# Shaping a minibinder for an Amphi-Trp domain

A helix lying beside a β-sheet, with hydrophobic side chains between them and charged residues along the rim: this is the surface our binder covers on an Amphi-Trp domain-containing protein from a Planctomycetota bacterium. The 66-residue minibinder meets it with a strand and two helices.

Target: MEANGEFTHEALIDTSAVSAYLRALADGFEHETLRFSDKKGEMVLRPHGLVNFEVQSVRDGDRVQLSVRFDWKEQDSSSDSRNGTLHIEVRDKP

Starting binder: STRLTLTFSSDDKGDPIVEALAEGYNYFREEYERSGGKMTPEENRRILREALYIAADALEEFERRS

Structure prediction before any mutation:
């Protein structure tokens, strides 16, 4: 099933703020709750079970795009069998 | 399944972020292989947290040296 409820979050941050984002993600995975919010809304993800972790980088001329992906299986009981994709973009240039 | 994707873009030399995340990812891979690909959910959460903290620490270290 393709994702339809994509939550997009954009921010311009410096490099030191990236480490804070990584720590917040780590804590969220450990506590099984990831909360993303801004003026447009709130998204709460509840990772469960095994979480897969992938990193991919692509250099395009002078630009570098780094994608960090986390995948987990939702509870597959009848109440939560849908799959979805959440895409969040964070810019690292002031 | 649920997928969370974070994308970082830089038009400066973005290599420190790539290197920091590569270091954390390598830790994750090594622990996964050490387990024979059979982490429990509790081990997985702990190792994932450690991997992300390793990346954060590496990036902070790079910032101090530049």
């Amino acid at each position: 099933m393709e994702a339809n409820g994509e939550f997009t979050h954009e921010a311009l941050i410096d490099t030191s703020a990236v480490s804070a984002y990584l720590r917040a993600l780590a804590d969220g995975f450990e506590h099984e709750t990831l909360r993303f919010s801004d003026k447009k809304g709130e998204m709460v993800l509840r990772p469960h079970g095994l979480v897969n972790f992938e990193v991919q980088s692509v250099r395009d001329g002078d630009r570098v795009q780094l994608s960090v992906r986390f995948d987990w299986k939702e509870q597959d009981s009848s109440s939560d069998s849908r799959n979805g994709t959440l895409h969040i973009e964070v810019r690292d240039k002031p | 399944s649920t997928r969370l994707t974070l994308t970082f873009s830089s038009d400066d030399k973005g290599d420190p972020i790539v290197e920091a995340l590569a270091e954390g990812y390598n830790y994750f891979r090594e622990e996964y292989e050490r387990s024979g690909g059979k982490m429990t959910p509790e081990e997985n959460r702990r190792i994932l947290r450690e991997a992300l903290y390793i990346a954060a620490d590496a990036l902070e270290e790079f910032e101090r040296r530049s």

All structures here are models, and every effect on binding is a computed estimate that no experiment has tested. Replacements are made in the working design, the best binder so far.

## 1. What does V18A + L52H do?

Result: The modelled interface deteriorates.

In the binder's first helix, residue 18 trades target S57 for L66. In its second, histidine keeps leucine's contacts with target L25, A26, F53 and F70. A polar ring probably suits that greasy pocket poorly, though either replacement could be responsible.

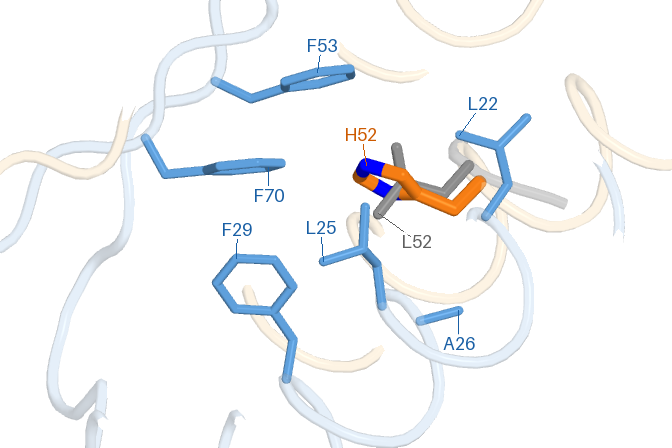
L52H near target L25, F53 and F70, with the old side chain gray, the new one orange and target residues blue. Only one of the repeated predictions is pictured each time, with dashes for its possible hydrogen bonds; the discussion ignores those that don't recur across predictions.

## 2. How does L4S + N44F fare?

Result: It ranks far worse.

On the binder strand, serine gives up leucine's packing against target F36, L45, F70 and W72. In the second helix, phenylalanine cannot supply asparagine's hydrogen bond to the backbone of target V51. The binder shifts position, and both losses plausibly contribute.

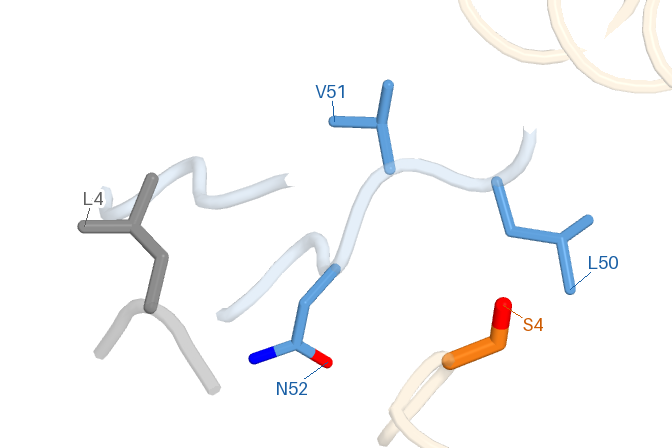
L4S near target L50, V51 and N52, with the old binder overlaid on the new pose.

## 3. What happens with E60F?

Result: The ranking is essentially unchanged.

This second-helix glutamate forms a hydrogen bond with target S19 and a salt bridge with R23. Phenylalanine only grazes them, so those polar links appear dispensable.

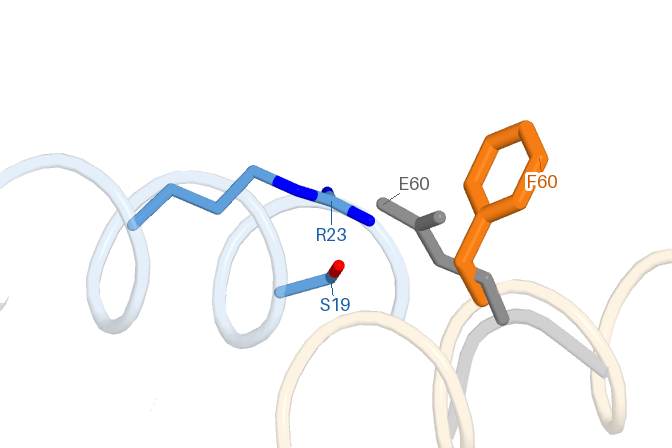
E60F beside target S19 and R23.

## 4. What about L48F?

Result: The predicted loss is large.

Both side chains reach from the second helix to target F29, V51, F53 and F70, but the ring may be too bulky. Meanwhile, the binder strand loses backbone bonds to L86 and I88 in the target's tail and pairs with F7 near the target's N-terminus. The local contacts do not explain this partner switch.

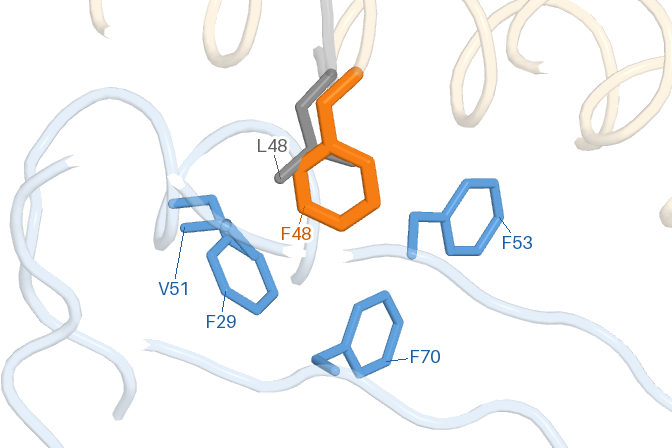
L48F among target F29, V51, F53 and F70.

## 5. Where does F28P + E60R rank?

Result: Far worse than the working design.

Proline still touches target F53, but probably strains the first helix because it lacks a backbone NH. Arginine turns the salt bridge with target R23 into a meeting of positive charges. The strand also switches partners, and these effects cannot be separated.

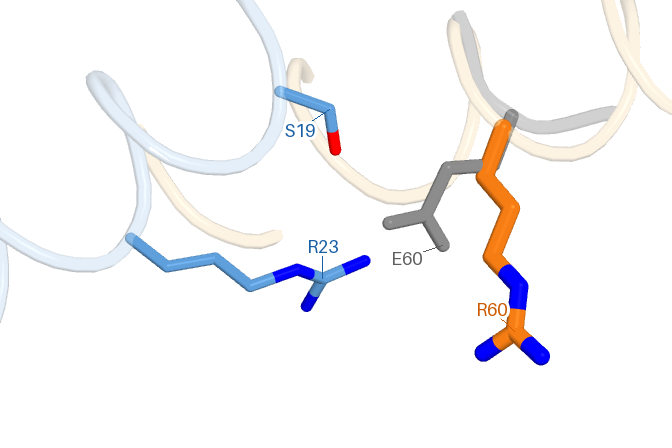
E60R beside target S19 and R23.

## 6. What does Y53Q change?

Result: The modelled interface holds steady.

Tyrosine in the second helix lies against target R23, A26 and D27, hydrogen-bonding to the last. Glutamine makes little contact, and binder R49 loses its salt bridge to target D27. This rim apparently tolerates fewer interactions.

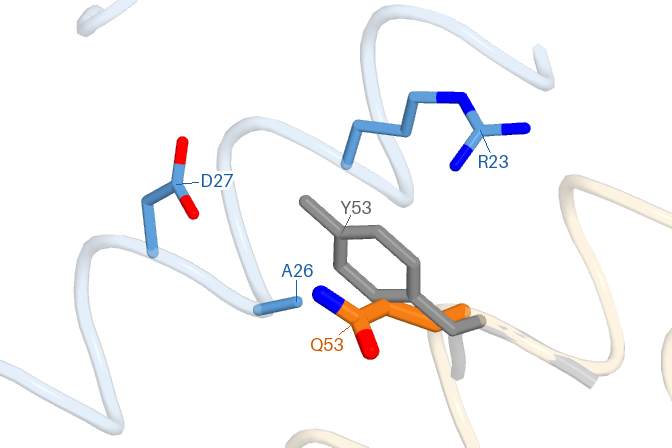
Y53Q facing target R23, A26 and D27.

## 7. How does G24L + N44Q compare?

Result: The pair is computed to be unfavorable.

Leucine adds first-helix packing against target F53, while glutamine preserves the contacts with target L50 and V51, hydrogen bond included. Nothing local explains the loss, although the binder strand again exchanges tail contacts for N-terminal ones.

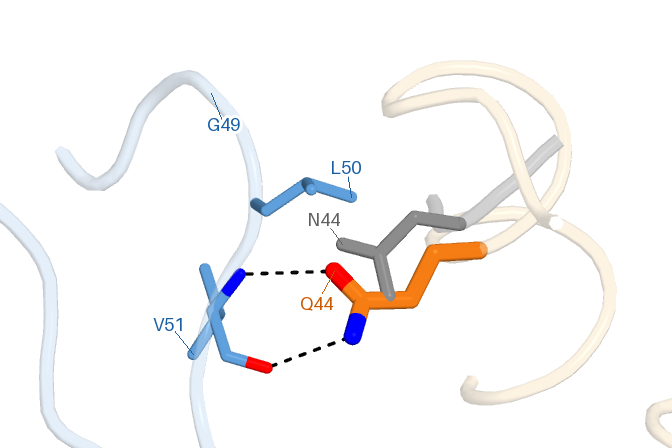
N44Q beside target G49, L50 and V51.

## 8. What follows from L52A?

Result: The modelled interface deteriorates sharply.

Alanine still reaches target A26 but loses L25, F53 and F70, and the strand switches partners. This lone replacement suggests that binder position 52 needs enough hydrophobic bulk to bridge the target's helix and sheet.

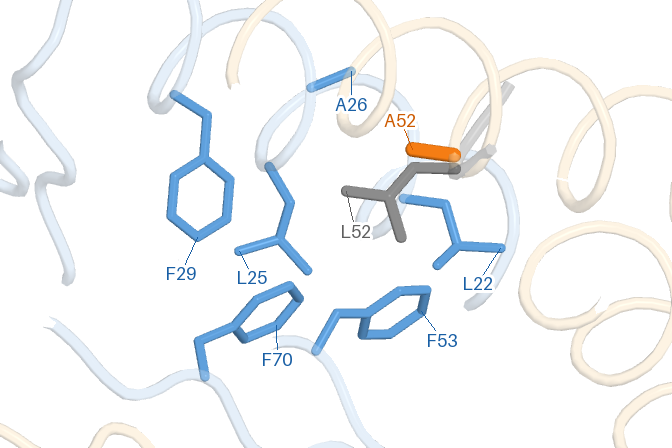
L52A among target L25, A26, F53 and F70.

## 9. What does R3Q + D15W do?

Result: It ranks about the same, so the starting binder remains the working design.

On the strand, glutamine removes a positive charge near target R69 and gains a backbone bond to G84. In the first helix, tryptophan exchanges a salt bridge with target R59 for packing. The effects may be small or may cancel.

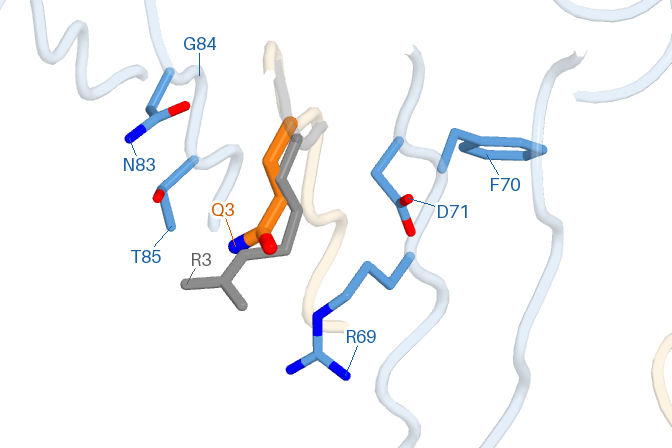
R3Q near target R69, D71 and G84.

## 10. How does L6V + D11R fare?

Result: The modelled interface improves, and this becomes the working design.

Valine, a natural fit for strands, keeps the backbone bond to target V68 and contacts the tail's L86 instead of L25. In the binder's loop, arginine forms a salt bridge with target D62, replacing aspartate's bridge with R63, now a like-charged neighbor. Binder R3 also gains a backbone bond to target R82. Closer engagement of the tail may help, but neither replacement can take sole credit.

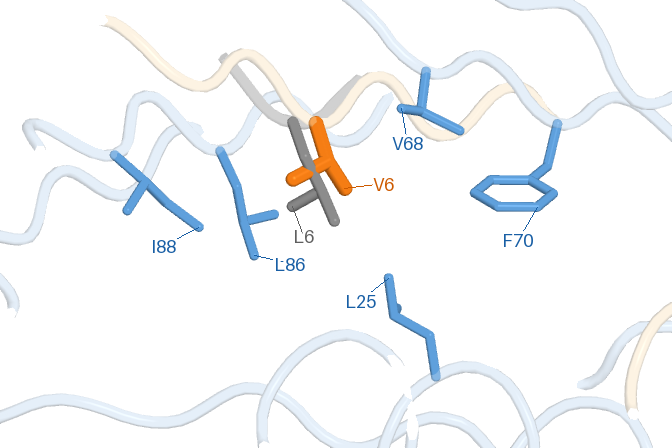
L6V among target L25, V68, L86 and I88.

## 11. What happens with R11K?

Result: No clear gain or loss is predicted, and arginine stays.

Lysine in this loop still lies against target D62 and R63 but lacks the salt bridge. That bridge is therefore unlikely to explain the previous gain by itself.

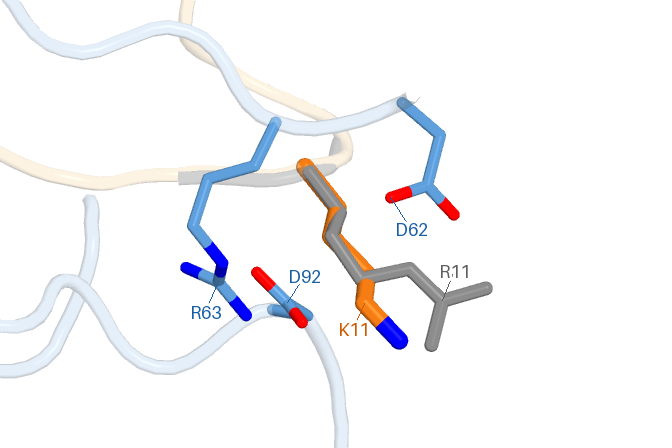
R11K near target D62, R63 and D92.

## 12. Where does R45M + L52E rank?

Result: It ranks far worse.

In the second helix, methionine surrenders a salt bridge with target E32 and contacts F29, H48 and V51. Glutamate puts an acidic group beside target L25 and F70, probably a costly burial despite a hydrogen bond to A26. The strand switches partners too, and either replacement may contribute.

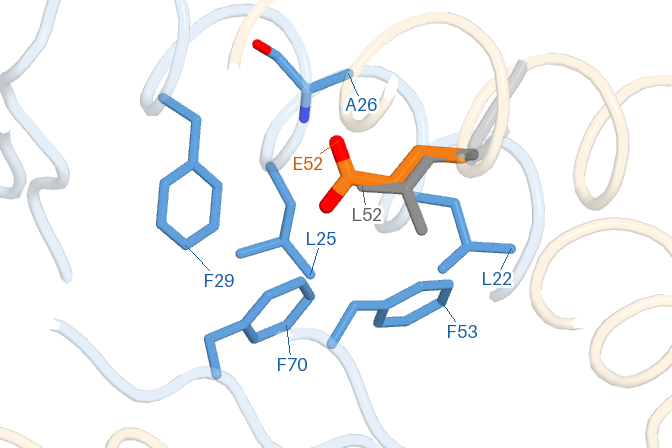
L52E among target L25, A26, F53 and F70.

## 13. What about P41Y + L48A?

Result: The pair is computed to be strongly unfavorable.

Early in the second helix, tyrosine keeps proline's contact with target G49 but loses L50. Alanine loses all steady contact with target F29, V51, F53 and F70, and the strand changes partners. The vacated pocket is a likely cause, though it is not tested alone.

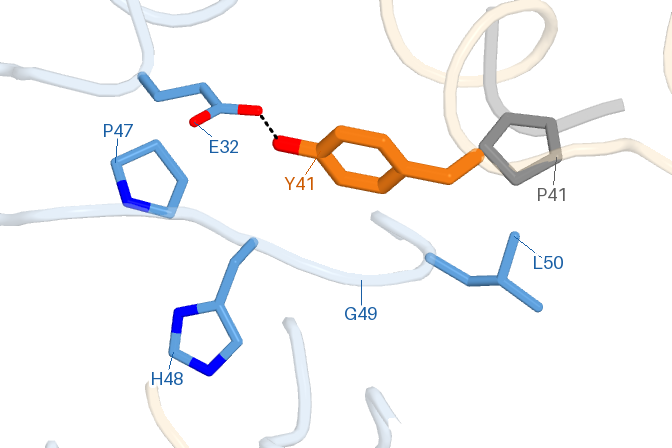
P41Y near target H48, G49 and L50.

## 14. What does R3K change?

Result: The ranking barely moves, and arginine is retained.

Lysine loses the salt bridge with target D71 but also avoids the positive R69. The strand's backbone bonds to target R82 and G84 persist, and may matter more than this side chain.

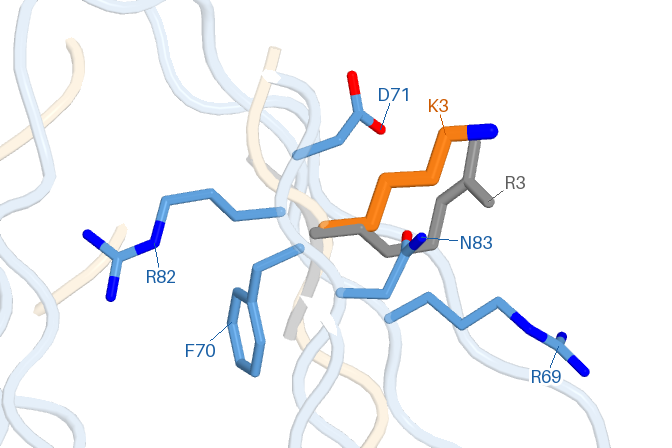
R3K near target R69, D71 and R82.

## 15. How does K13N + Y25A compare?

Result: It brings a predicted loss.

Asparagine in the loop largely lets go of target T15. In the first helix, alanine merely brushes target F53 and V55, where tyrosine packs. Reduced coverage of the sheet could explain the outcome, but the loop replacement and another strand switch cloud the picture.

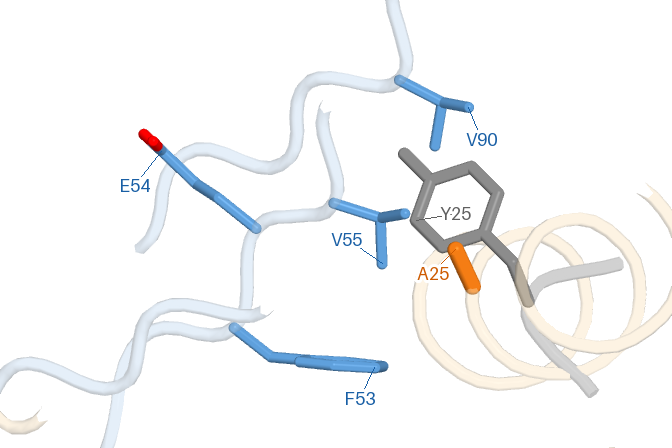
Y25A facing target F53, E54, V55 and V90.

## 16. What follows from T2S?

Result: It ranks better and becomes the working design.

At the start of the strand, serine keeps threonine's contacts with target W72, E74 and R82, and adds hydrogen bonds to E74 and the backbone of R82. Neighboring binder R3 gains one to target N83. Removing a methyl group may let the strand and tail settle together.

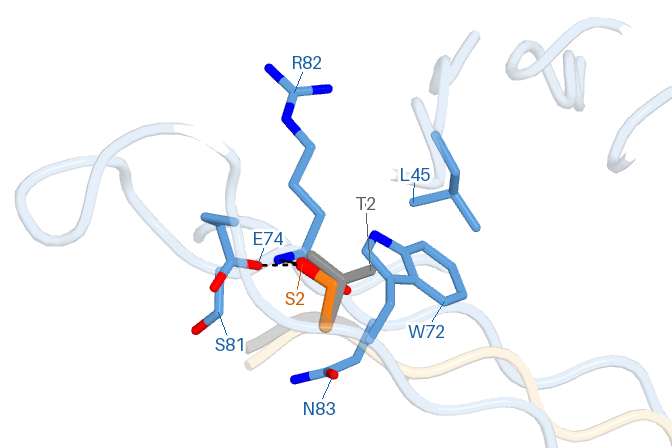
T2S among target W72, E74, R82 and N83.

## 17. What does P41R + A56E do?

Result: The modelled interface deteriorates greatly.

Both second-helix replacements gain salt bridges, arginine with target E32 and glutamate with target R23. However, arginine loses target L50, and glutamate brings bulk and charge against the hydrophobic target L22. Those costs may outweigh the new charge pairs.

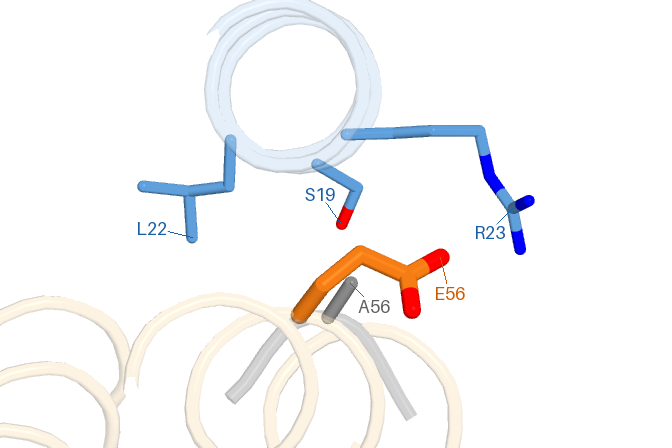
A56E beside target S19, L22 and R23.

## What this target wants

The best design carries T2S + L6V + D11R. It ranks far better than the start, and its interface is predicted with confidence.

Final binder: SSRLTVTFSSRDKGDPIVEALAEGYNYFREEYERSGGKMTPEENRRILREALYIAADALEEFERRS

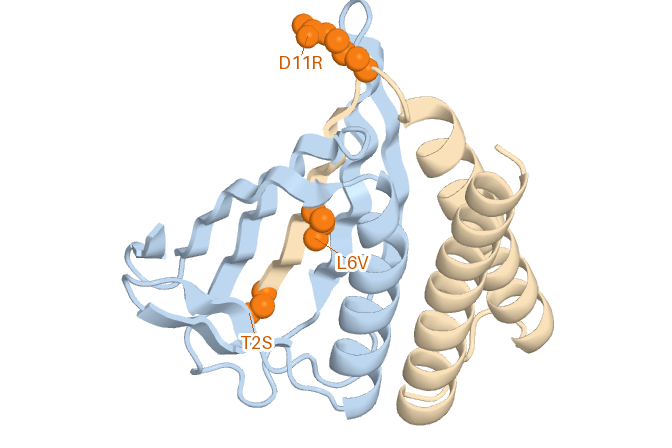
The final complex, with the target pale blue, the binder pale orange and the side chains from T2S, L6V and D11R as orange spheres.

The predictions favor a binder strand that pairs with the target's sheet on one edge and its tail on the other. Along it they prefer serine at position 2, and valine at 6 together with arginine or lysine at loop position 11. Pairing with the target's N-terminal segment accompanies many of the predicted losses.

Binder L48 and L52 appear to carry the hydrophobic center, where leucine outranks every alternative tried. Paired replacements suggest, less directly, keeping hydrophobic L4, aromatic Y25, P41, hydrogen-bonding N44 and small A56. Binder positions 3, 53 and 60 tolerate some change.

The models disfavor shrinking the central leucines or enlarging position 48. They also caution against polar groups at 52, proline within the first helix, and salt bridges bought by pushing charge against the target's hydrophobic surface.